# Mutating a minibinder against a Triticinae GDSL esterase/lipase

The target is a GDSL esterase/lipase from Triticinae, or possibly one domain of it.

Target sequence: MGARMFGIINTGPVGCVPRVRVLNATGACNDGMNRLAAGLAAAIKSGLATMLTTTRLPGLKYSLADSFAASRANFDNPQAAGFVNADSACCGSGRLGAEGKCIRNATLCSDRDAYAFFDNVHPSQRAAEMSAHALFVDGPTQVTAPISFKELSQHA

Starting binder: ARLYLLDDDGGVVEVFAPDTTTPDDIVAGLLEALARPAEKLDDDGEFSSRSYRSARRFTLYFKKGDFPFPLIIIVFDD

Co-folded model of the target and the binder:
């Protein structure tokens, strides 16, 4: 068996999806869920870095995207990411558009590209495209380590 | 409450004690999940743009309580 190459996308700040936010009277993210997700992301990062330096798995190549940090930054400053709305669903019903699912007679926002979330759990197409593109960015702003998905894919 | 690592079928791959789990334990569980016999997974194709010619996508879940925390792993084949 030859070397295995893995692209790993860590768990994001799941406490910030509209379906979770709507359960909070203020619409705030669930801090407990986000602390767990961040701790998991840190554990995976530390564990993989240790595996790499100890050569326990010779031939291992991986790219680990810190999806939690990248997504959190976008929710903290949505305007810089090009979003007008980062706490509500474009399609749904009720508070934050997130009490009901996106069904045939649900409310639909006028500009889905301005929303980070299309429905109460799924990113908009624009948000998904930005996330995928970020995996392939090299240089000082890259969200991946030790190499990008771009560099990883060039070895396949 | 324990932390569970589940495969995409809901099968338990590993169970972690919340107060003694180390980063090495987490990564060992992930590698164990990927070493299990391949199940039939449809390629979702969402990341199958020009950069992924022979890639397979696995979704694993860390679970604590009722809420799953998805983790996506993409394996690039030779």

All structures and binding effects described here come from computation, not experiment.

## Leu31 to Lys, Phe69 to Leu, Ile72 to Thr, Val75 to Ile

In the binder's first helix, Leu31 touched target Leu57. In its fourth strand, Phe69 lay against target Val14, Met33, Leu36 and Ala37, Ile72 paired backbones with target Ile9, and Val75 met target Phe6.

The modelled interaction got much weaker, and no reliable placement emerged. Adding charge and polarity at greasy contacts may have hurt, but no single mutation could be blamed.

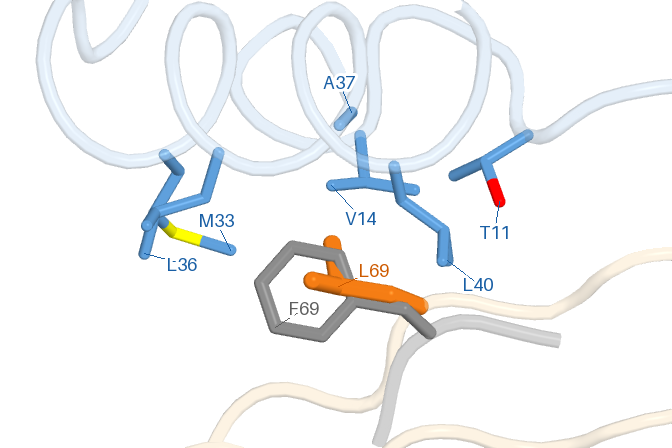
Phe69 to Leu near target Val14, Met33 and Leu36, with the old side chain gray, the new one orange and target residues blue. In every panel, a dashed line is a polar contact in that particular model; some don't hold up in repeat predictions, and the text doesn't count them.

## Pro37 to Leu

Pro37, in the binder's first helix, had no consistent contact with the target.

With leucine there, the modelled interaction became much stronger, and this variant became the running best. Leu37 reached target Phe6, while binder Val27 moved from target Leu48 and Met51 to Ala43 and Ile44. Leucine probably helped by adding hydrophobic contact and restoring a backbone NH, which proline cannot offer a helix.

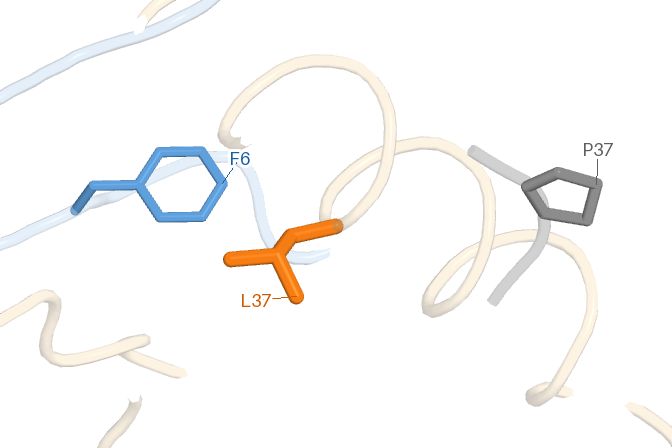
Pro37 to Leu beside target Phe6, with the two binders superposed.

## Lys64 to Arg

Lys64, on the binder's third strand, only grazed target Leu36.

Although the charge was preserved, the modelled interaction weakened sharply. Arg64 also just brushed Leu36, and contacts disappeared elsewhere, including binder Phe67's with target Val20. The local contacts do not explain so large an effect.

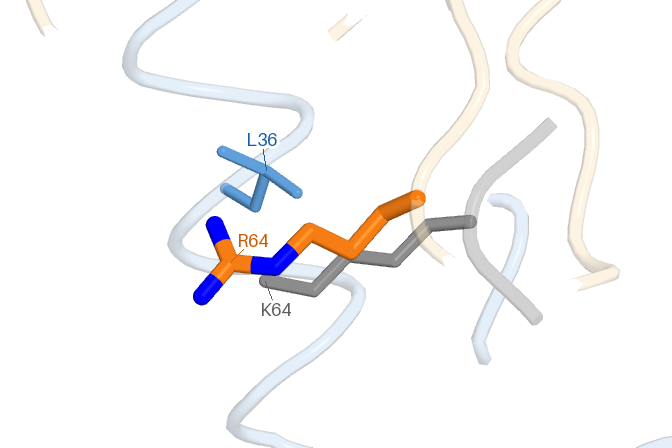
Lys64 to Arg beside target Leu36.

## Pro23 to Ala, Val27 to Ala, Leu31 to Met, Asp77 to Ala

Along the binder's helix, Pro23 skimmed target Gly39, Leu40 and Ala43, Val27 rested on target Ala43 and Ile44, and Leu31 touched target Met51. The binder's loop residue Asp77 was in faint contact with target Met5.

The modelled interaction got stronger, making this the running best, with Leu37 retained. Ala23 settled against Gly39 and Leu40, Ala27 kept valine's partners, and Met31 spread across target Gly47, Leu48 and Met51. Ala77 stayed peripheral. Small side chains beside a flexible methionine may have let the two helices fit better, though the mutations were never tested separately.

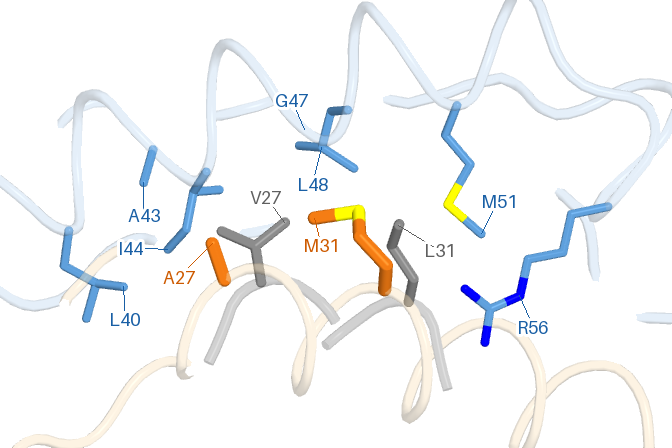
Leu31 to Met and Val27 to Ala facing target Ala43, Ile44, Gly47, Leu48 and Met51.

## Phe47 to Trp, Asp66 to Leu, Phe69 to Tyr, Phe76 to Leu

In the binder's loops, Phe47 touched target Ala3 and Asp66 grazed target Arg19. On its fourth strand, Phe69 contacted target Thr11, Val14, Met33 and Leu36, while Phe76 paired backbones with target Met5 and leaned on Phe149, Leu152 and Ser153.

The result was a much weaker modelled interaction. The binder shifted, carrying Tyr69 toward target Pro13, Val17 and Phe75. Trp47 had no lasting partner, Leu66 made only light contacts, and Leu76 lost the backbone pairing. Disturbing both ends of the strand together may have dislodged it.

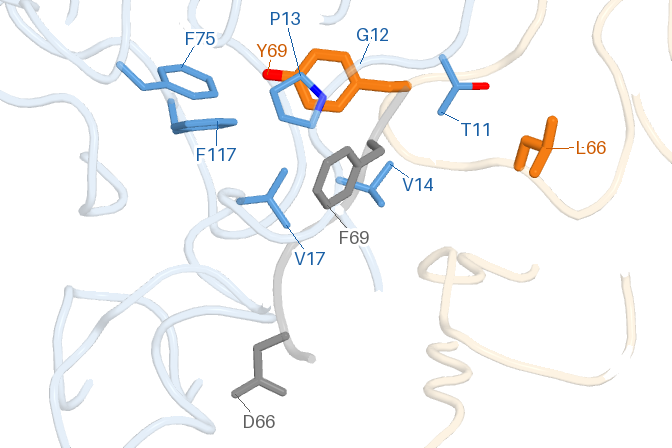
Phe69 to Tyr and Asp66 to Leu near target Pro13, Val14, Val17 and Phe75, with the two binders superposed.

## Phe67 to Thr, Phe69 to Leu, Ile74 to Thr, Asp78 to Asn

Binder Phe67 covered target Arg19, Val20, Leu23 and Met33, next to Phe69's patch. Binder Ile74 paired with target Gly7 and touched Phe149, and the binder's terminal Asp78 met target Met1.

The modelled interaction became far weaker, with no dependable binding position. Removing two rings and making Ile74 polar plausibly stripped away too much hydrophobic surface.

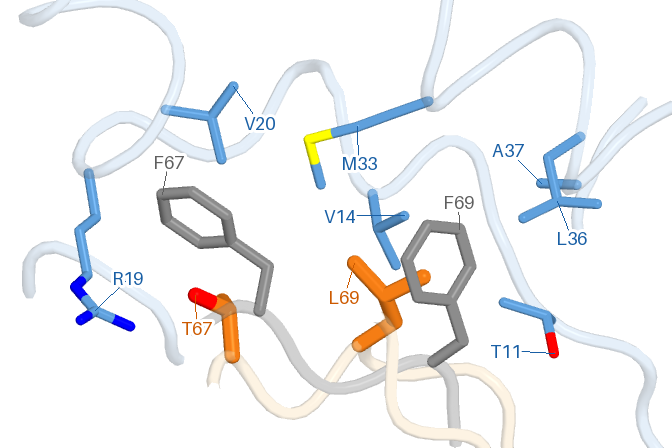
Phe69 to Leu and Phe67 to Thr near target Val14, Val20, Met33 and Leu36, with the two binders superposed.

## Lys64 to Leu

In the running best, binder Lys64 still made only glancing contact with target Leu36.

This swap weakened the modelled interaction. Leu64 did nestle against Leu36, but the binder's helix rearranged its contacts, with Ala23 leaving target Gly39 and Leu40. Lysine had now outperformed both a charged and a greasy substitute, for reasons the contacts leave unclear.

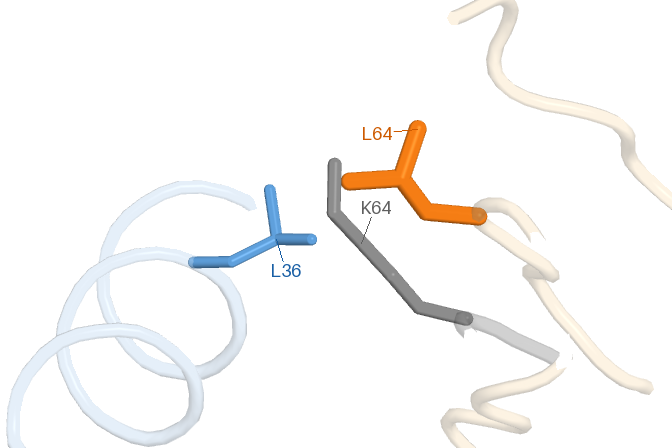
Lys64 to Leu beside target Leu36.

## Leu34 to Met, Phe67 to Asp, Ile74 to Thr, Phe76 to Trp

The binder's helix residue Leu34 sat on target Phe6 and Ile8. Along its strand, Phe67 covered the target patch around Val20, Ile74 paired with target Gly7, and Phe76 with target Met5.

A much weaker modelled interaction followed. Met34 added target Leu48, but Asp67 retained only Met33, and Thr74 and Trp76 both lost their backbone pairing. A carboxylate on a largely greasy patch and a loosened strand are both plausible causes.

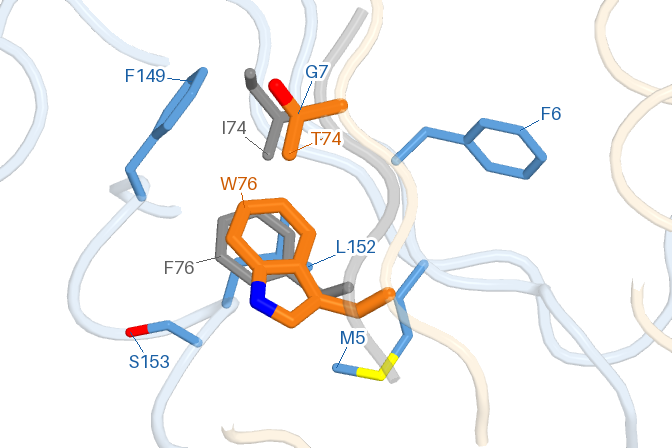
Phe76 to Trp and Ile74 to Thr near target Met5, Gly7, Phe149 and Leu152.

## Leu34 to Ile, Phe67 to Thr, Phe69 to Leu, Ile72 to Thr

Binder Leu34 touched target Phe6 and Ile8, the binder's Phe67 and Phe69 shared target Met33, and binder Ile72 paired with target Ile9.

Together these mutations greatly weakened the modelled interaction. Ile34 and Thr72 kept their predecessors' contacts, whereas Thr67 let go of target Arg19, Val20 and Leu23, and Leu69 left Val14 and Met33. That pattern suggests the missing rings mattered, without proving it.

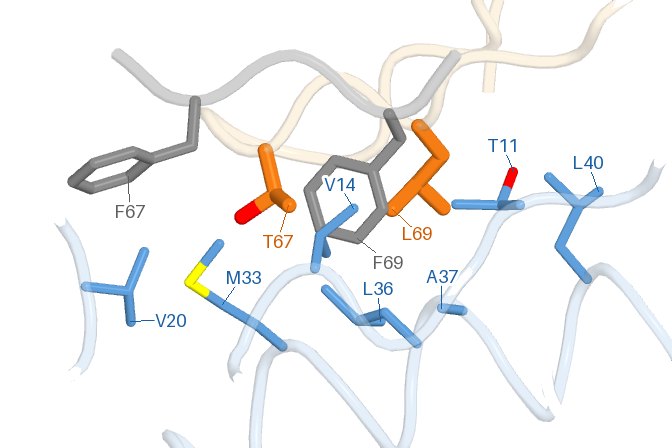
Phe69 to Leu and Phe67 to Thr near target Val14, Val20, Met33 and Leu36.

## Ala27 to Arg, Leu34 to Ile, Phe69 to Pro, Ile73 to His

On the binder's helix, Ala27 faced target Ala43 and Ile44, and Leu34 faced target Phe6 and Ile8. On its strand, Phe69 occupied the target patch around Val14, and Ile73 brushed target Phe6 and Gly7.

The modelled interaction was much weaker, and the binder found no convincing position. Arginine may have crowded the gap between the helices, and proline may have distorted the strand, but neither was tested alone.

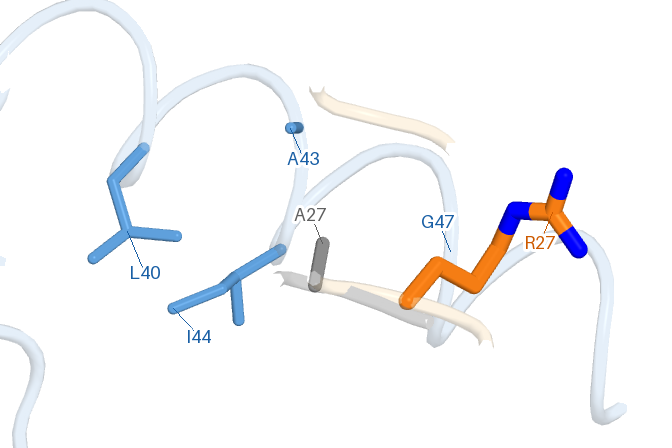
Ala27 to Arg near target Leu40, Ala43, Ile44 and Gly47, with the two binders superposed.

## Phe69 to Leu

Here binder Phe69, which touched target Thr11, Val14, Met33 and Leu36, changed by itself.

The modelled interaction got weaker. The binder shifted, and Leu69 gave up Val14 and Met33 for target Ala37 and Leu40, also forming a backbone hydrogen bond to Thr11. Hydrophobicity alone seemed insufficient: the ring's reach and shape probably mattered too.

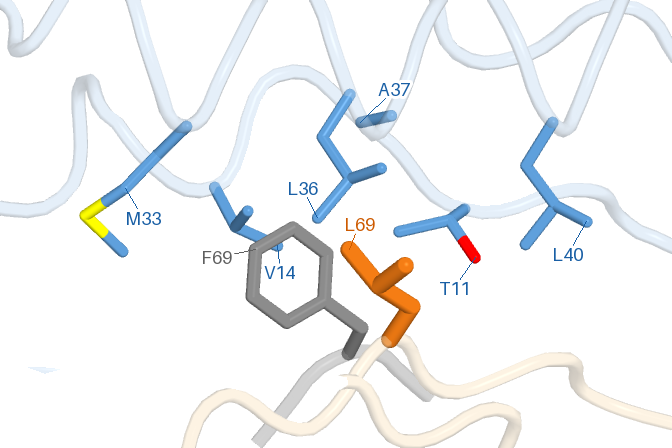
Phe69 to Leu among target Thr11, Val14, Met33, Leu36, Ala37 and Leu40.

## Ile26 to Ala

Ile26, on the binder's helix, rested against target Leu40.

Shortening it made the modelled interaction much weaker. Ala26 scarcely reached Leu40, and new contacts elsewhere, such as binder Leu71's with target Ile44, did not compensate. This position apparently needed hydrophobic bulk, even though alanine served nearby at 23 and 27.

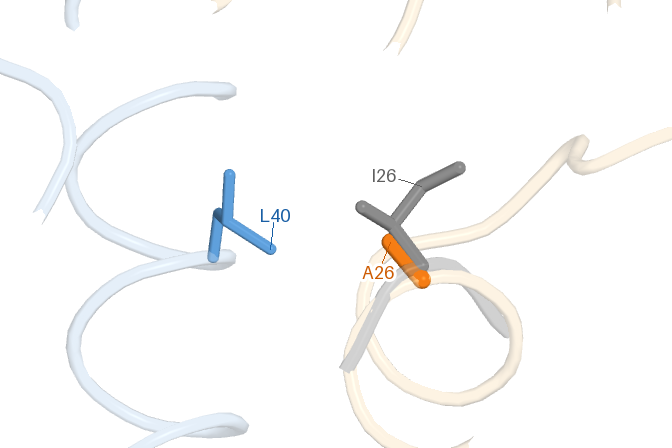
Ile26 to Ala beside target Leu40.

## Asp24 to Met, Phe69 to Tyr, Leu71 to Ile, Asp78 to Trp

The binder's helix residue Asp24 grazed target Ala43. Binder Phe69 lay in its patch around target Val14 and Met33, Leu71 touched target Asn10, and Asp78 touched target Met1.

The modelled interaction weakened greatly. Met24 stayed marginal, but the binder moved: Tyr69 met target Val14 and Val121, Ile71 met Thr11 and Leu36, and Trp78 paired with Met5, formerly binder Phe76's partner. The strand seems to have slid along the target, though the responsible mutation is unknown.

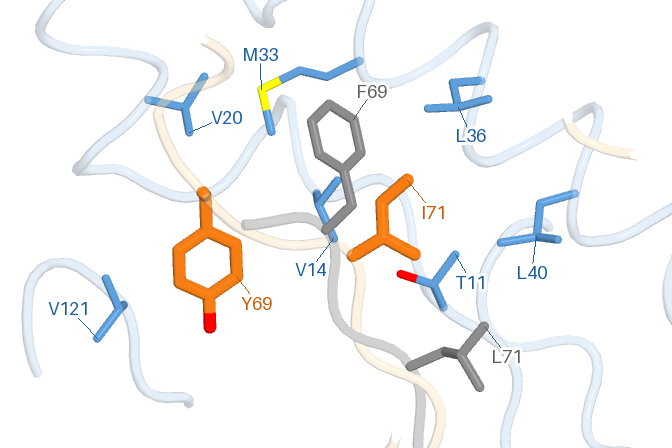
Phe69 to Tyr and Leu71 to Ile near target Thr11, Val14, Leu36 and Val121, with the two binders superposed.

## Ile73 to Ser

Ile73, midway along the binder's fourth strand, only lightly touched target Phe6 and Gly7.

Serine left the modelled interaction far weaker. The binder shifted so that Ser73 paired with target Ile9, previously binder Ile72's partner, and binder Phe62 lost target Leu36 and Leu40. Isoleucine's branched, strand-favoring side chain may have kept the pairing in register despite its sparse target contacts.

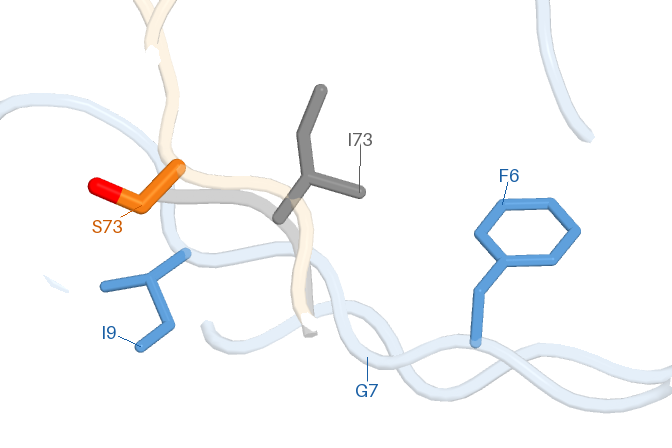
Ile73 to Ser near target Phe6, Gly7 and Ile9.

## Phe69 to Val

Binder Phe69 bridged target Thr11 and Val14 on one side and Met33 and Leu36 on the other.

With valine, the modelled interaction became much weaker. Val69 retained only Thr11, and binder Phe67 lost target Leu23. Valine fared worse than leucine had, consistent with a shorter side chain filling less of this patch.

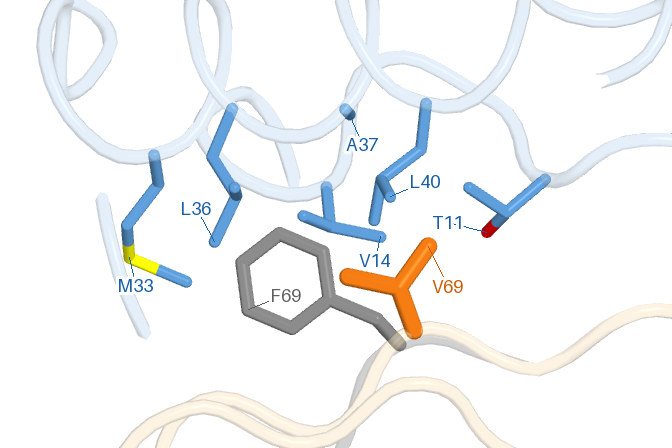
Phe69 to Val near target Thr11, Val14, Met33 and Leu36.

## Phe76 to Tyr

Phe76, ending the binder's fourth strand, paired with target Met5 and lay against Phe149, Leu152 and Ser153.

Adding a hydroxyl weakened the modelled interaction. Tyr76 kept the pairing, but both it and binder Ile74 lost target Phe149. The polar tip probably fitted poorly in this mostly hydrophobic corner.

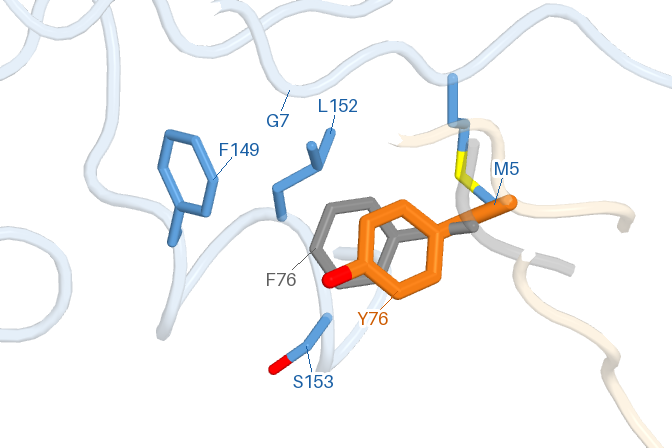
Phe76 to Tyr near target Met5, Phe149, Leu152 and Ser153.

## The best design and what this target wants

The best design carried Pro37 to Leu together with Pro23 to Ala, Val27 to Ala, Leu31 to Met and Asp77 to Ala. Its modelled interaction was much stronger than the starting binder's, and its interface was confidently predicted.

Final binder: ARLYLLDDDGGVVEVFAPDTTTADDIAAGLMEALARLAEKLDDDGEFSSRSYRSARRFTLYFKKGDFPFPLIIIVFAD

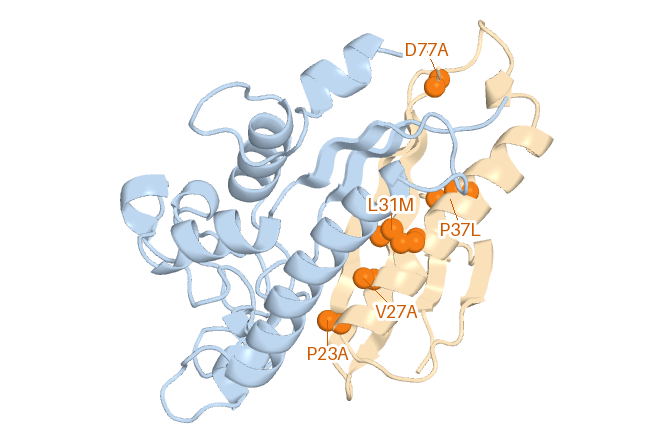
The final complex, with the target pale blue, the binder pale orange and side chains that differ from the start as orange spheres.

The predictions favor a binder strand that pairs Ile72, Ile74 and Phe76 with target Ile9, Gly7 and Met5, with Ile73 apparently keeping it aligned. They favor phenylalanine at binder 69, against target Val14, Met33 and Leu36, and at 76, against target Phe149 and Leu152. Binder Phe67, over target Val20 and Leu23, also looks worth keeping, although it was only changed in combinations.

On the binder's helix, the predictions favor hydrophobic bulk at 26 against target Leu40 and, as a group, alanines at 23 and 27 with methionine at 31. Binder Leu30 and Leu34 complete that face against target Ile44, Phe6 and Ile8. Leucine is favored over proline at 37, perhaps for the helix's sake, since its contact with target Phe6 did not persist in the final design.

The predictions argue against shrinking binder Ile26 or Phe69, putting polar groups at 73 or 76, and swapping Lys64 for arginine or leucine.